# A nanobody against a Branchiostoma CARD protein

An arginine projects from a helix of the target, a CARD domain-containing protein from Branchiostoma, offering a positive charge and several hydrogen-bond donors. Nearby lie small helical residues and a loop rich in glycine and proline. The binder is a 123-residue nanobody. All structures and outcomes here are computed by a structural model, so the effects are plausible predictions that no experiment has checked.

Target sequence: MSNQRTQNRVRSTTAPGGIPWDKEFLRKYRVELRDGMTPITLKLVLDKLMAFKVLTDEEEDLILNDGKTRKDKIRNLLDILPSKGQGAIARFKTALAQVDEPSSQLVKNLDAMEAETSLR

Starting nanobody: QVQLQESGGGLVQAGGSLRLSCAASERIEWFFALGWFRQAPGREREFLAQINVDTDSTYYAESVKDRTTISRDNAKNTVYLEMNNLNADDTGIYFCAASYESDLLRPGTKLYWGQGTQVTVSS

Predicted structure:
Amino acid sequence: MSNQRTQNRVRSTTAPGGIPWDKEFLRKYRVELRDGMTPITLKLVLDKLMAFKVLTDEEEDLILNDGKTRKDKIRNLLDILPSKGQGAIARFKTALAQVDEPSSQLVKNLDAMEAETSLR
Amino acid sequence: QVQLQESGGGLVQAGGSLRLSCAASERIEWFFALGWFRQAPGREREFLAQINVDTDSTYYAESVKDRTTISRDNAKNTVYLEMNNLNADDTGIYFCAASYESDLLRPGTKLYWGQGTQVTVSS
């Protein structure tokens, strides 16, 4: 049975979506992001960001080579992303949500925390 | 933050065609969806067409579906709207829109808008 009535309705259906992350989000949840990404997660996220041309080869090298620890490398990534703009941060969220289940859960948890905070 | 710039508007004769361009200040691959709306004087903004960036799936408002095509060129950071067989009801300001997270018409979606380009159809 089709709901083809009137045309004030568009053809696209809708579903709940997350709120786009922005640079204030990255600042607010910096510790959670830093502590929640594993070494494998970081590598896979960087690969996706390179594929979308969010990062250059030089930027990836700086992220990986300038930090001694995983957490330092993640800090480097989180420092670069805001300067790239809203779309780069959106692609980071998408990449993080896609690379493995723990990271997908991290994204869901942070979205839930932000939504709860915004309601207050 | 992101800037969208429409071009290609102007005066068009009834029965004619238009081709609008929307240049983005970021790579269009970084969006979830891009599309087009229009607004006639004194009326609400009306959805026309959308393209999903990752799948190239397209979706059109029923009223324009048979004469409208949305397309993109990633190398030029540009999304296009072609519309044929124009009539006076097509007169209005045409806006490019983009989203990062969901379809353009999904309730709650944050939309980013261009400034608009005027299209006027003369009879």

Numbering is sequential along each chain, without antibody conventions. The arginine is target R91. At the start it forms a salt bridge with binder D54 in CDR2 and hydrogen bonds with the backbone of binder E29 and F31 in CDR1. Each mutant is compared with the parent, the best design up to that point.

## Mutant 1: S102G and G108R

With S102G and G108R in CDR3, the nanobody is predicted to bind more tightly. Neither original residue keeps a steady contact with the target, and G102 makes none either. The long side chain of R108 just reaches target P16 and G17, the pose shifts, and binder Y100 gains contact with target P20. The benefit may come from a better-seated CDR3, although the two changes cannot be separated. This mutant becomes the parent.

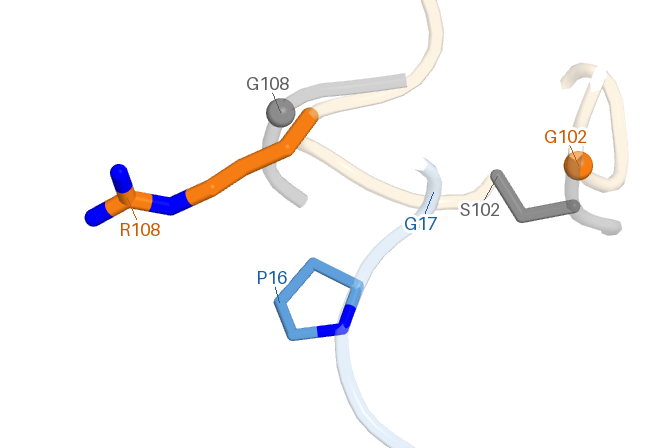
G108R and S102G near target P16 and G17, with old side chains in gray, new ones in orange and target residues in blue. The close-ups each come from a single predicted structure, whose polar contacts are dashed; the text goes by what most predictions agree on, which may be fewer bonds.

## Mutant 2: F32K, E101D and K110E

Combining F32K in CDR1 with E101D and K110E in CDR3 is predicted to stabilize the complex. K32 grazes target R91, where the phenylalanine had no steady contact. Binder E101 lay against target G18 and formed a salt bridge with target K93, but also sat near the like charge of target D111. The shorter D101 escapes that repulsion and only brushes K93. Position 110 trades contact with target P20 for a light touch on P16.

In the shifted pose, binder R108 forms a backbone-to-backbone hydrogen bond with target G18, and binder T109 settles against G18 and P20. Binder Y100 leaves P20, and binder R27 no longer has its charge close to target K53. The closer fit to the loop and the reduced repulsion plausibly outweigh the lost salt bridge. All three changes carry forward.

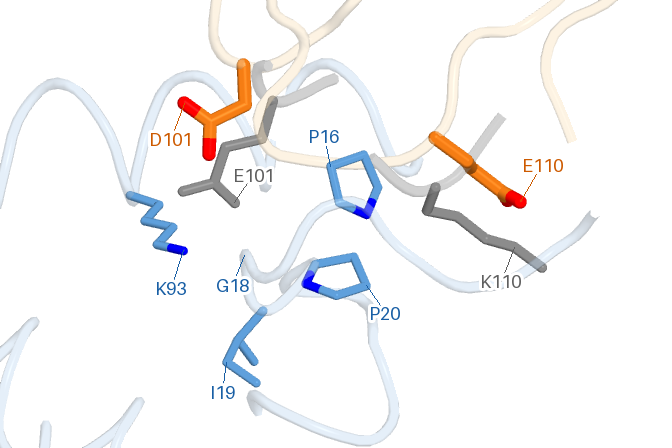
E101D and K110E with target P16, G18, P20 and K93.

## Mutant 3: F31I and T109H

F31I in CDR1 and T109H in CDR3 are together predicted to destabilize the complex greatly. The model finds no reliable placement for this mutant, so only the old contacts can guide us. Binder F31 bonds to target R91 through its backbone, which a branched isoleucine could reposition. Histidine may be too large for the place T109 fills against target G18 and P20. The parent stays.

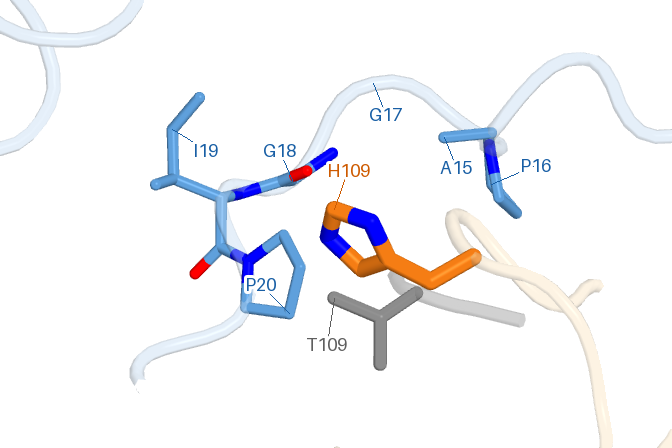
T109H laid onto the parent's pose, beside the target loop from A15 to P20.

## Mutant 4: R27A, D54I and Y112L

A mutant carrying R27A, D54I and Y112L, one change in each CDR, is predicted to bind much more weakly. Its position on the target is uncertain. In the parent, R27 rests against target K53, D54 pairs with target R91, and Y112 hydrogen bonds to target Q86. Alanine lacks the reach, isoleucine the charge and leucine the hydroxyl, so any of the three could contribute. None is kept.

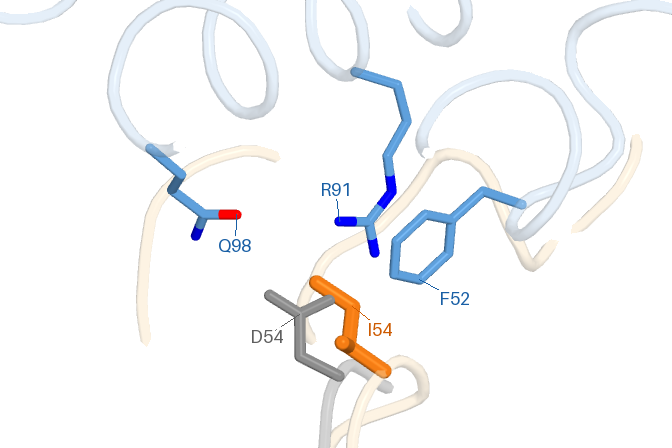
D54I superimposed on the parent's pose, with target F52, R91 and Q98.

## Mutant 5: F31L, D54E and Y100F

For F31L, D54E and Y100F, the prediction is far weaker binding. No dependable pose emerges, although each change is chemically conservative. Leucine removes the ring from a residue whose backbone holds target R91. Glutamate keeps the charge that pairs with R91 but places it farther out. Phenylalanine drops the hydroxyl from the CDR3 ring that covers target Q86, G87 and A90. Which difference matters is unresolved, and the parent is retained.

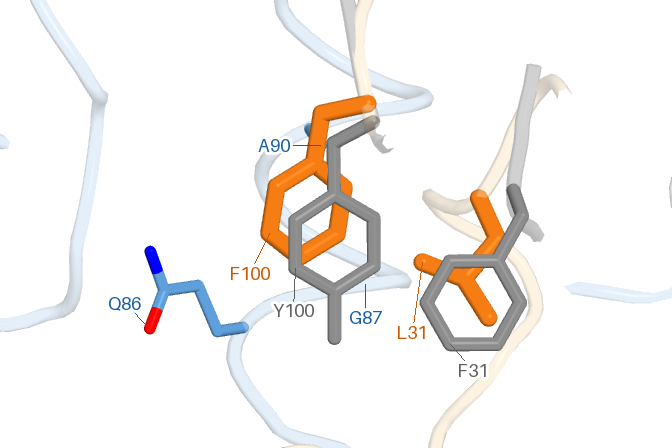
Y100F and F31L placed on the parent's pose, with target Q86, G87 and A90.

## Mutant 6: T109I and E110D

The neighboring CDR3 changes T109I and E110D are predicted to destabilize the complex severely. I109 still meets target P20 but loses G18, and D110 gives up the glutamate's faint contact with target P16. The pose moves, and the backbone bond from binder R108 to target G18 disappears. Isoleucine is branched like threonine but larger and without a hydroxyl, which may keep the two backbones apart. Both changes are dropped.

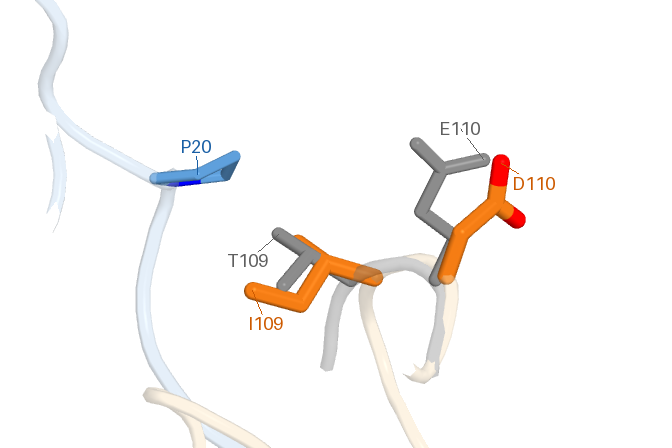
T109I and E110D beside target P20, with the parent laid onto the new pose.

## Mutant 7: R108G and E110K

R108G and E110K restore two starting residues, and the nanobody is predicted to bind much more weakly. G108 only skims target A15 and loses the backbone bond to G18, while K110 has no steady contact. Binder T109 comes away from target G18 and P20, and binder R27 again approaches the like charge of target K53. Glycine can make the same backbone bond in principle, so its flexibility, or the charge reversal at 110, may unsettle the loop. R108 and E110 remain.

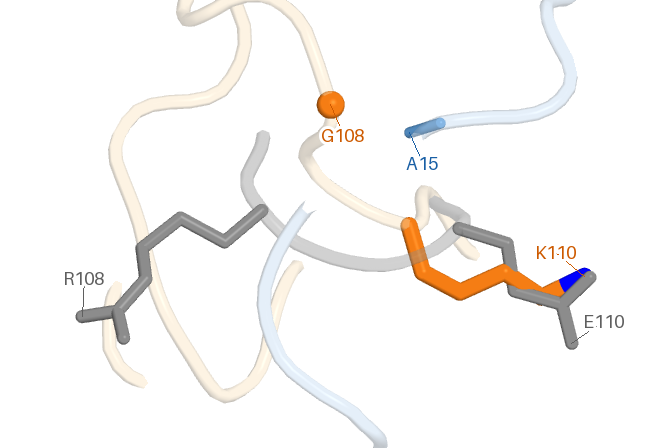
R108G and E110K near target A15, with the parent overlaid on the new pose.

## Mutant 8: E29I, F31L and V53Y

Introducing E29I and F31L in CDR1 with V53Y in CDR2 is predicted to destabilize the complex sharply. The model cannot settle on a binding mode. All three positions surround target R91 in the parent, E29 and F31 through backbone hydrogen bonds and V53 through a glancing contact. New side chains could distort that backbone, and tyrosine could crowd the arginine. The parent is unchanged.

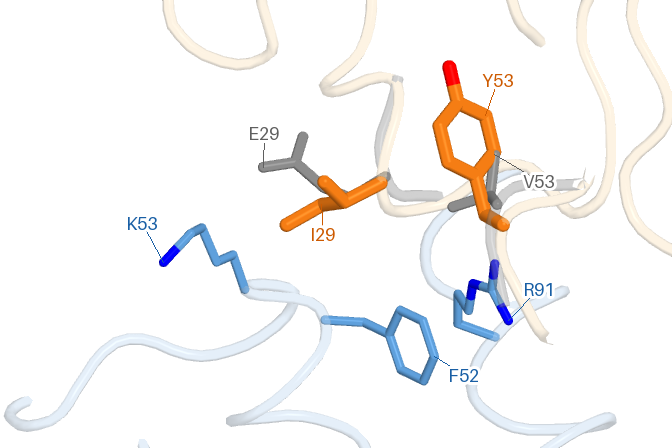
E29I and V53Y set onto the parent's pose, with target F52, K53 and R91.

## Mutant 9: I28V and T55E

With I28V in CDR1 and T55E in CDR2, binding is predicted to be tighter. Neither position has a steady target contact before or after. The pose adjusts, and binder K32 now lies against target T94. A smaller residue at 28 might let CDR1 relax, and an extra acid might suit this basic surface, but the direct contacts do not explain the gain. This mutant is the new parent.

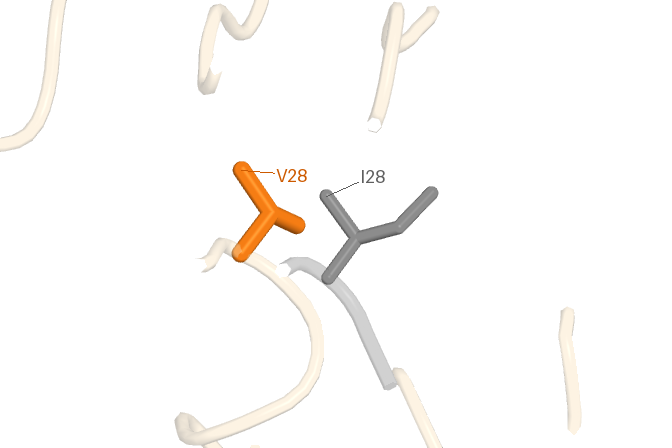
I28V, with no target residue close enough to be drawn.

## Mutant 10: W30Y and E110M

The pairing of W30Y in CDR1 with E110M in CDR3 is predicted to bind far more weakly. No trustworthy pose is found. Binder W30 hydrogen bonds to the backbone of target F52 and nestles among K53, V54, K84, G87, A88 and R91. Tyrosine has a smaller ring and puts its donor elsewhere, so it probably cannot do both jobs. E110 has no steady contact in this parent, though an indirect effect is possible. Neither change is adopted.

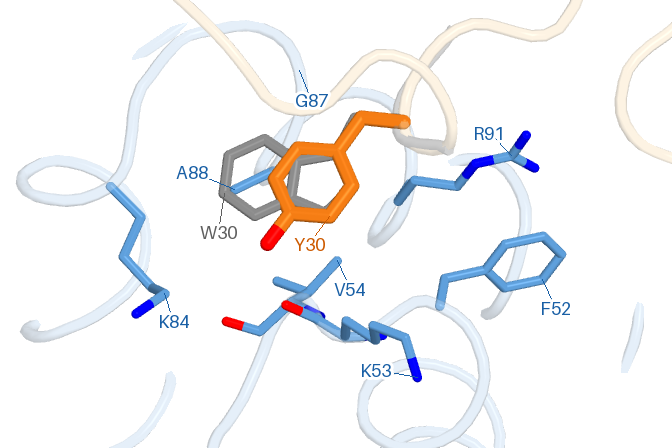
W30Y laid onto the parent's pose, among target F52, K53, V54, K84, G87, A88 and R91.

## Mutant 11: W30Y and P107V

When W30Y is combined with P107V in CDR3, the complex is predicted to be much less stable. Again the nanobody has no clear placement. P107 makes no steady target contact, but proline restricts the backbone just before binder R108 and T109. The recurrence of W30Y casts suspicion on the loss of the tryptophan, without isolating it. The parent stands.

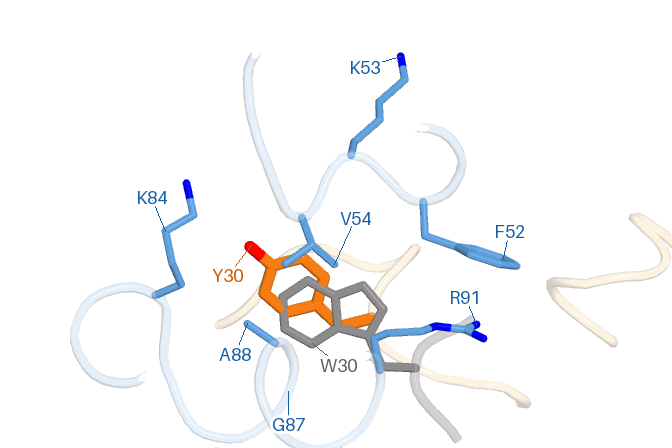
W30Y with the surrounding target residues, including F52, V54, A88 and R91.

## Mutant 12: E26D and Y59W

E26D in CDR1 together with Y59W in CDR2 is predicted to bind more weakly. Binder E26 hydrogen bonds to the backbone of target Q86 and G87, near the start of a helix, where free amide groups suit a carboxylate. In the shifted pose, the shorter D26 reaches only G87. Position 59 has no steady contact as either residue, so the lost bond is the likelier cause. E26 and Y59 stay.

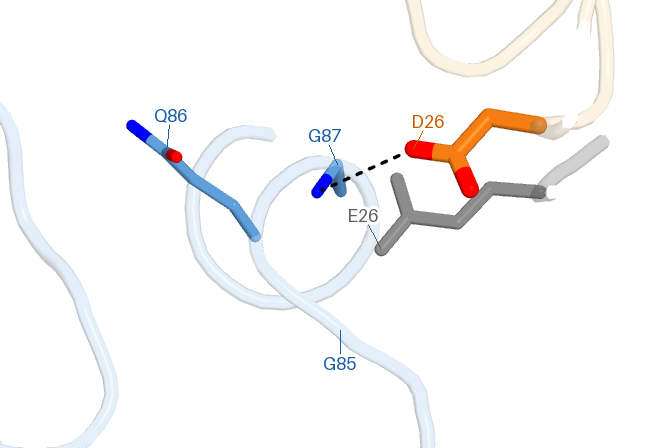
E26D beside target G85, Q86 and G87.

## Mutant 13: D101S and Y112F

In CDR3, D101S and Y112F are predicted to cause a large loss of stability. The model gives no convincing pose. Serine removes a negative charge near target K93, and phenylalanine removes a hydroxyl near target Q86. Both contacts are faint in the parent and hardly account for so large an effect. The parent is kept.

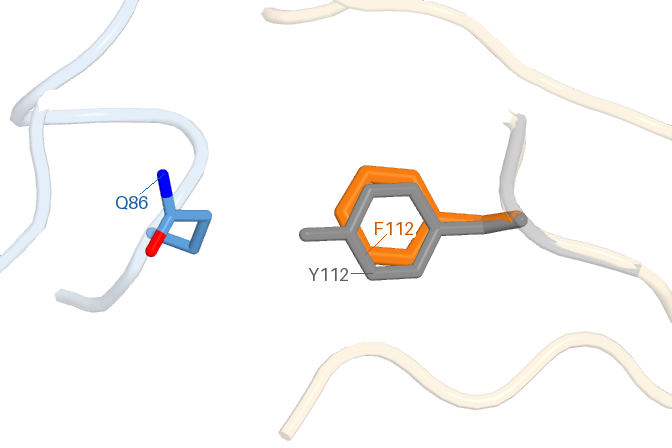
Y112F overlaid on the parent's pose, beside target Q86.

## Mutant 14: F31W and T109F

With the larger aromatics of F31W and T109F, the nanobody is predicted to bind far more weakly. Where it would sit is unclear. Tryptophan could displace the CDR1 backbone that bonds to target R91, and phenylalanine may not fit against target G18 and P20. As with histidine and isoleucine, a bigger residue at 109 accompanies a poor result, though always with another change. Both are discarded.

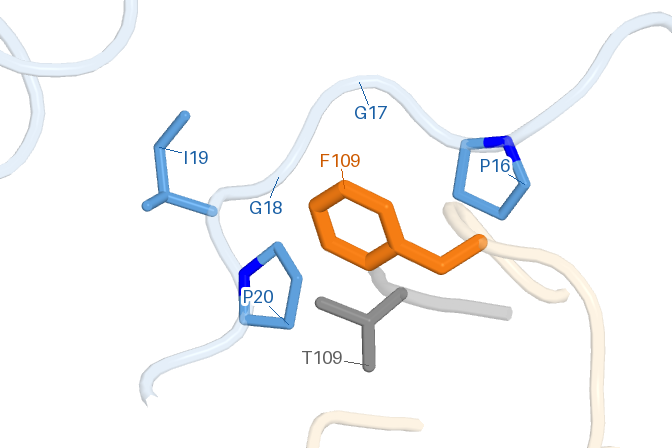
T109F placed on the parent's pose, beside the target loop from P16 to P20.

## Mutant 15: K32T and D54V

The combination of K32T and D54V is predicted to destabilize the complex greatly. Position 32 trades contact with target T94 for a hydrogen bond to R91, while position 54 trades its salt bridge with R91 for contact with T94. As the pose shifts, the backbones of binder W30 and Y100 bond to R91, and binder D101 pairs with target K93. However, binder E26 loses its bonds to target Q86 and G87, and binder E29 loses its bond to R91. The new interactions apparently do not make up for the old ones, and the parent stays.

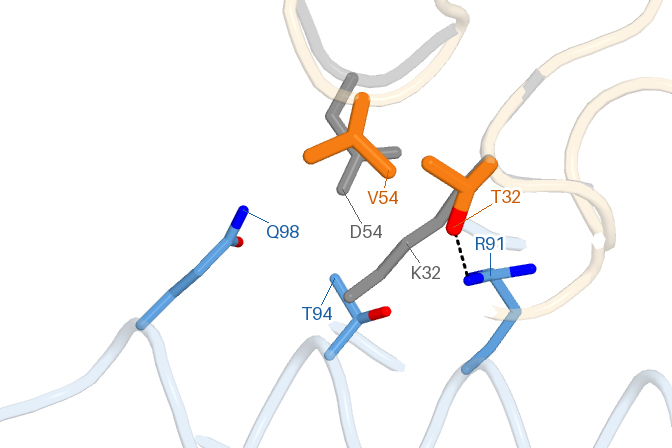
D54V and K32T with target R91, T94 and Q98, with the parent laid onto the new pose.

## Mutant 16: R106K and Y112W

Making R106K and Y112W in CDR3 gives much weaker predicted binding. Position 106 has no steady contact either way, while position 112 exchanges a light touch on target Q86 for one on R9. The pose moves, binder R108 loses its bond to target G18, and binder T109 leaves G18 and P20. The bulkier ring may draw CDR3 off the loop, although the lysine could also contribute. Neither change is carried forward.

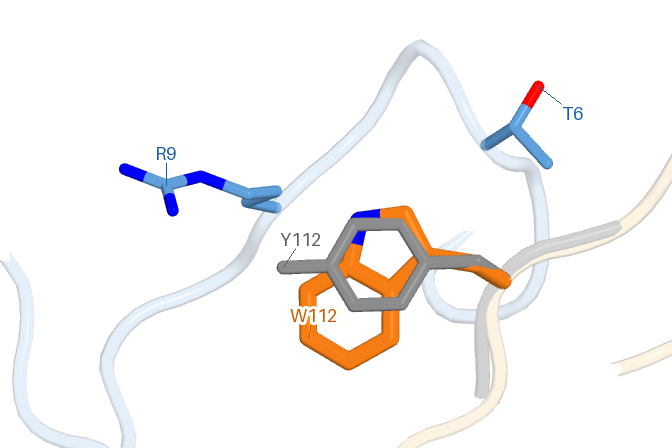
Y112W near target T6 and R9, with the parent superimposed on the new pose.

## Mutant 17: W30Y, Y100T and D101E

Together, W30Y, Y100T and D101E are predicted to leave the complex far less stable. No reliable pose results. The mutant loses the tryptophan that bonds to target F52 and the ring that covers target Q86, G87 and A90, a surface threonine is probably too small to span. Glutamate at 101 could also restore the earlier repulsion with target D111. The parent remains.

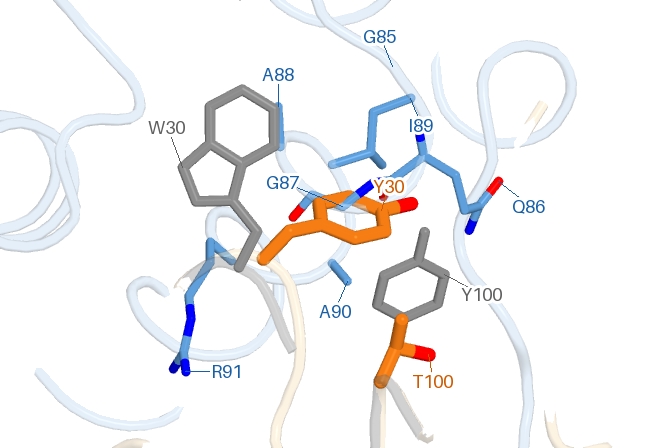
W30Y and Y100T laid onto the parent's pose, with the target segment from G85 to R91.

## The final design

The best design is mutant 9, which carries I28V, F32K, T55E, E101D, S102G, G108R and K110E. It is predicted to bind much more tightly than the starting nanobody, and its interface is modelled with confidence.

Final sequence: QVQLQESGGGLVQAGGSLRLSCAASERVEWFKALGWFRQAPGREREFLAQINVDEDSTYYAESVKDRTTISRDNAKNTVYLEMNNLNADDTGIYFCAASYDGDLLRPRTELYWGQGTQVTVSS

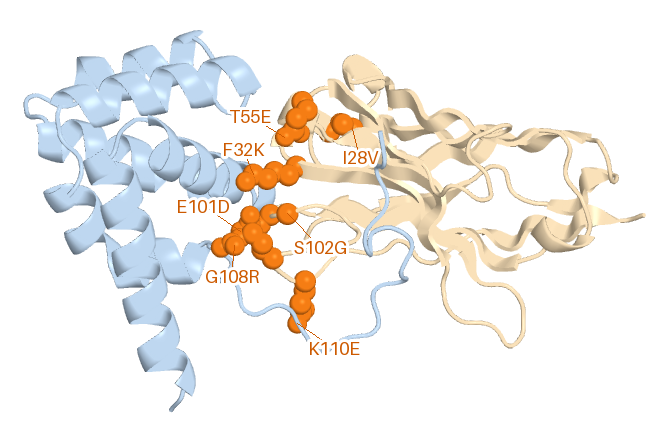
The final complex, with the target in pale blue, the binder in pale orange and side chains that differ from the start as orange spheres.

## What this target wants from a binder

The predictions favor surrounding target R91 with an aspartate at binder position 54 and the backbone of E29 and F31, with phenylalanine kept at 31. Beside it, they favor tryptophan at 30, whose broad ring fills the space among target K53, V54, G87 and A88 while bonding to the F52 backbone. Glutamate at 26 has the reach for the backbone of target Q86 and G87, and tyrosine at 100 covers those residues and A90. The long side chains of binder R27 and K32 rest against target K53 and T94.

On the target's glycine-rich loop, the predictions favor a close approach by CDR3, with the R108 backbone bonded to G18 and a small threonine at 109 against G18 and P20. They disfavor extra bulk at 109, replacing W30, F31, D54 or Y112, and shortening E26. Since every mutant carries several changes, these preferences are inferences from combinations. The predicted gains all come from changing positions at the rim of the interface or outside it while leaving the central residues intact.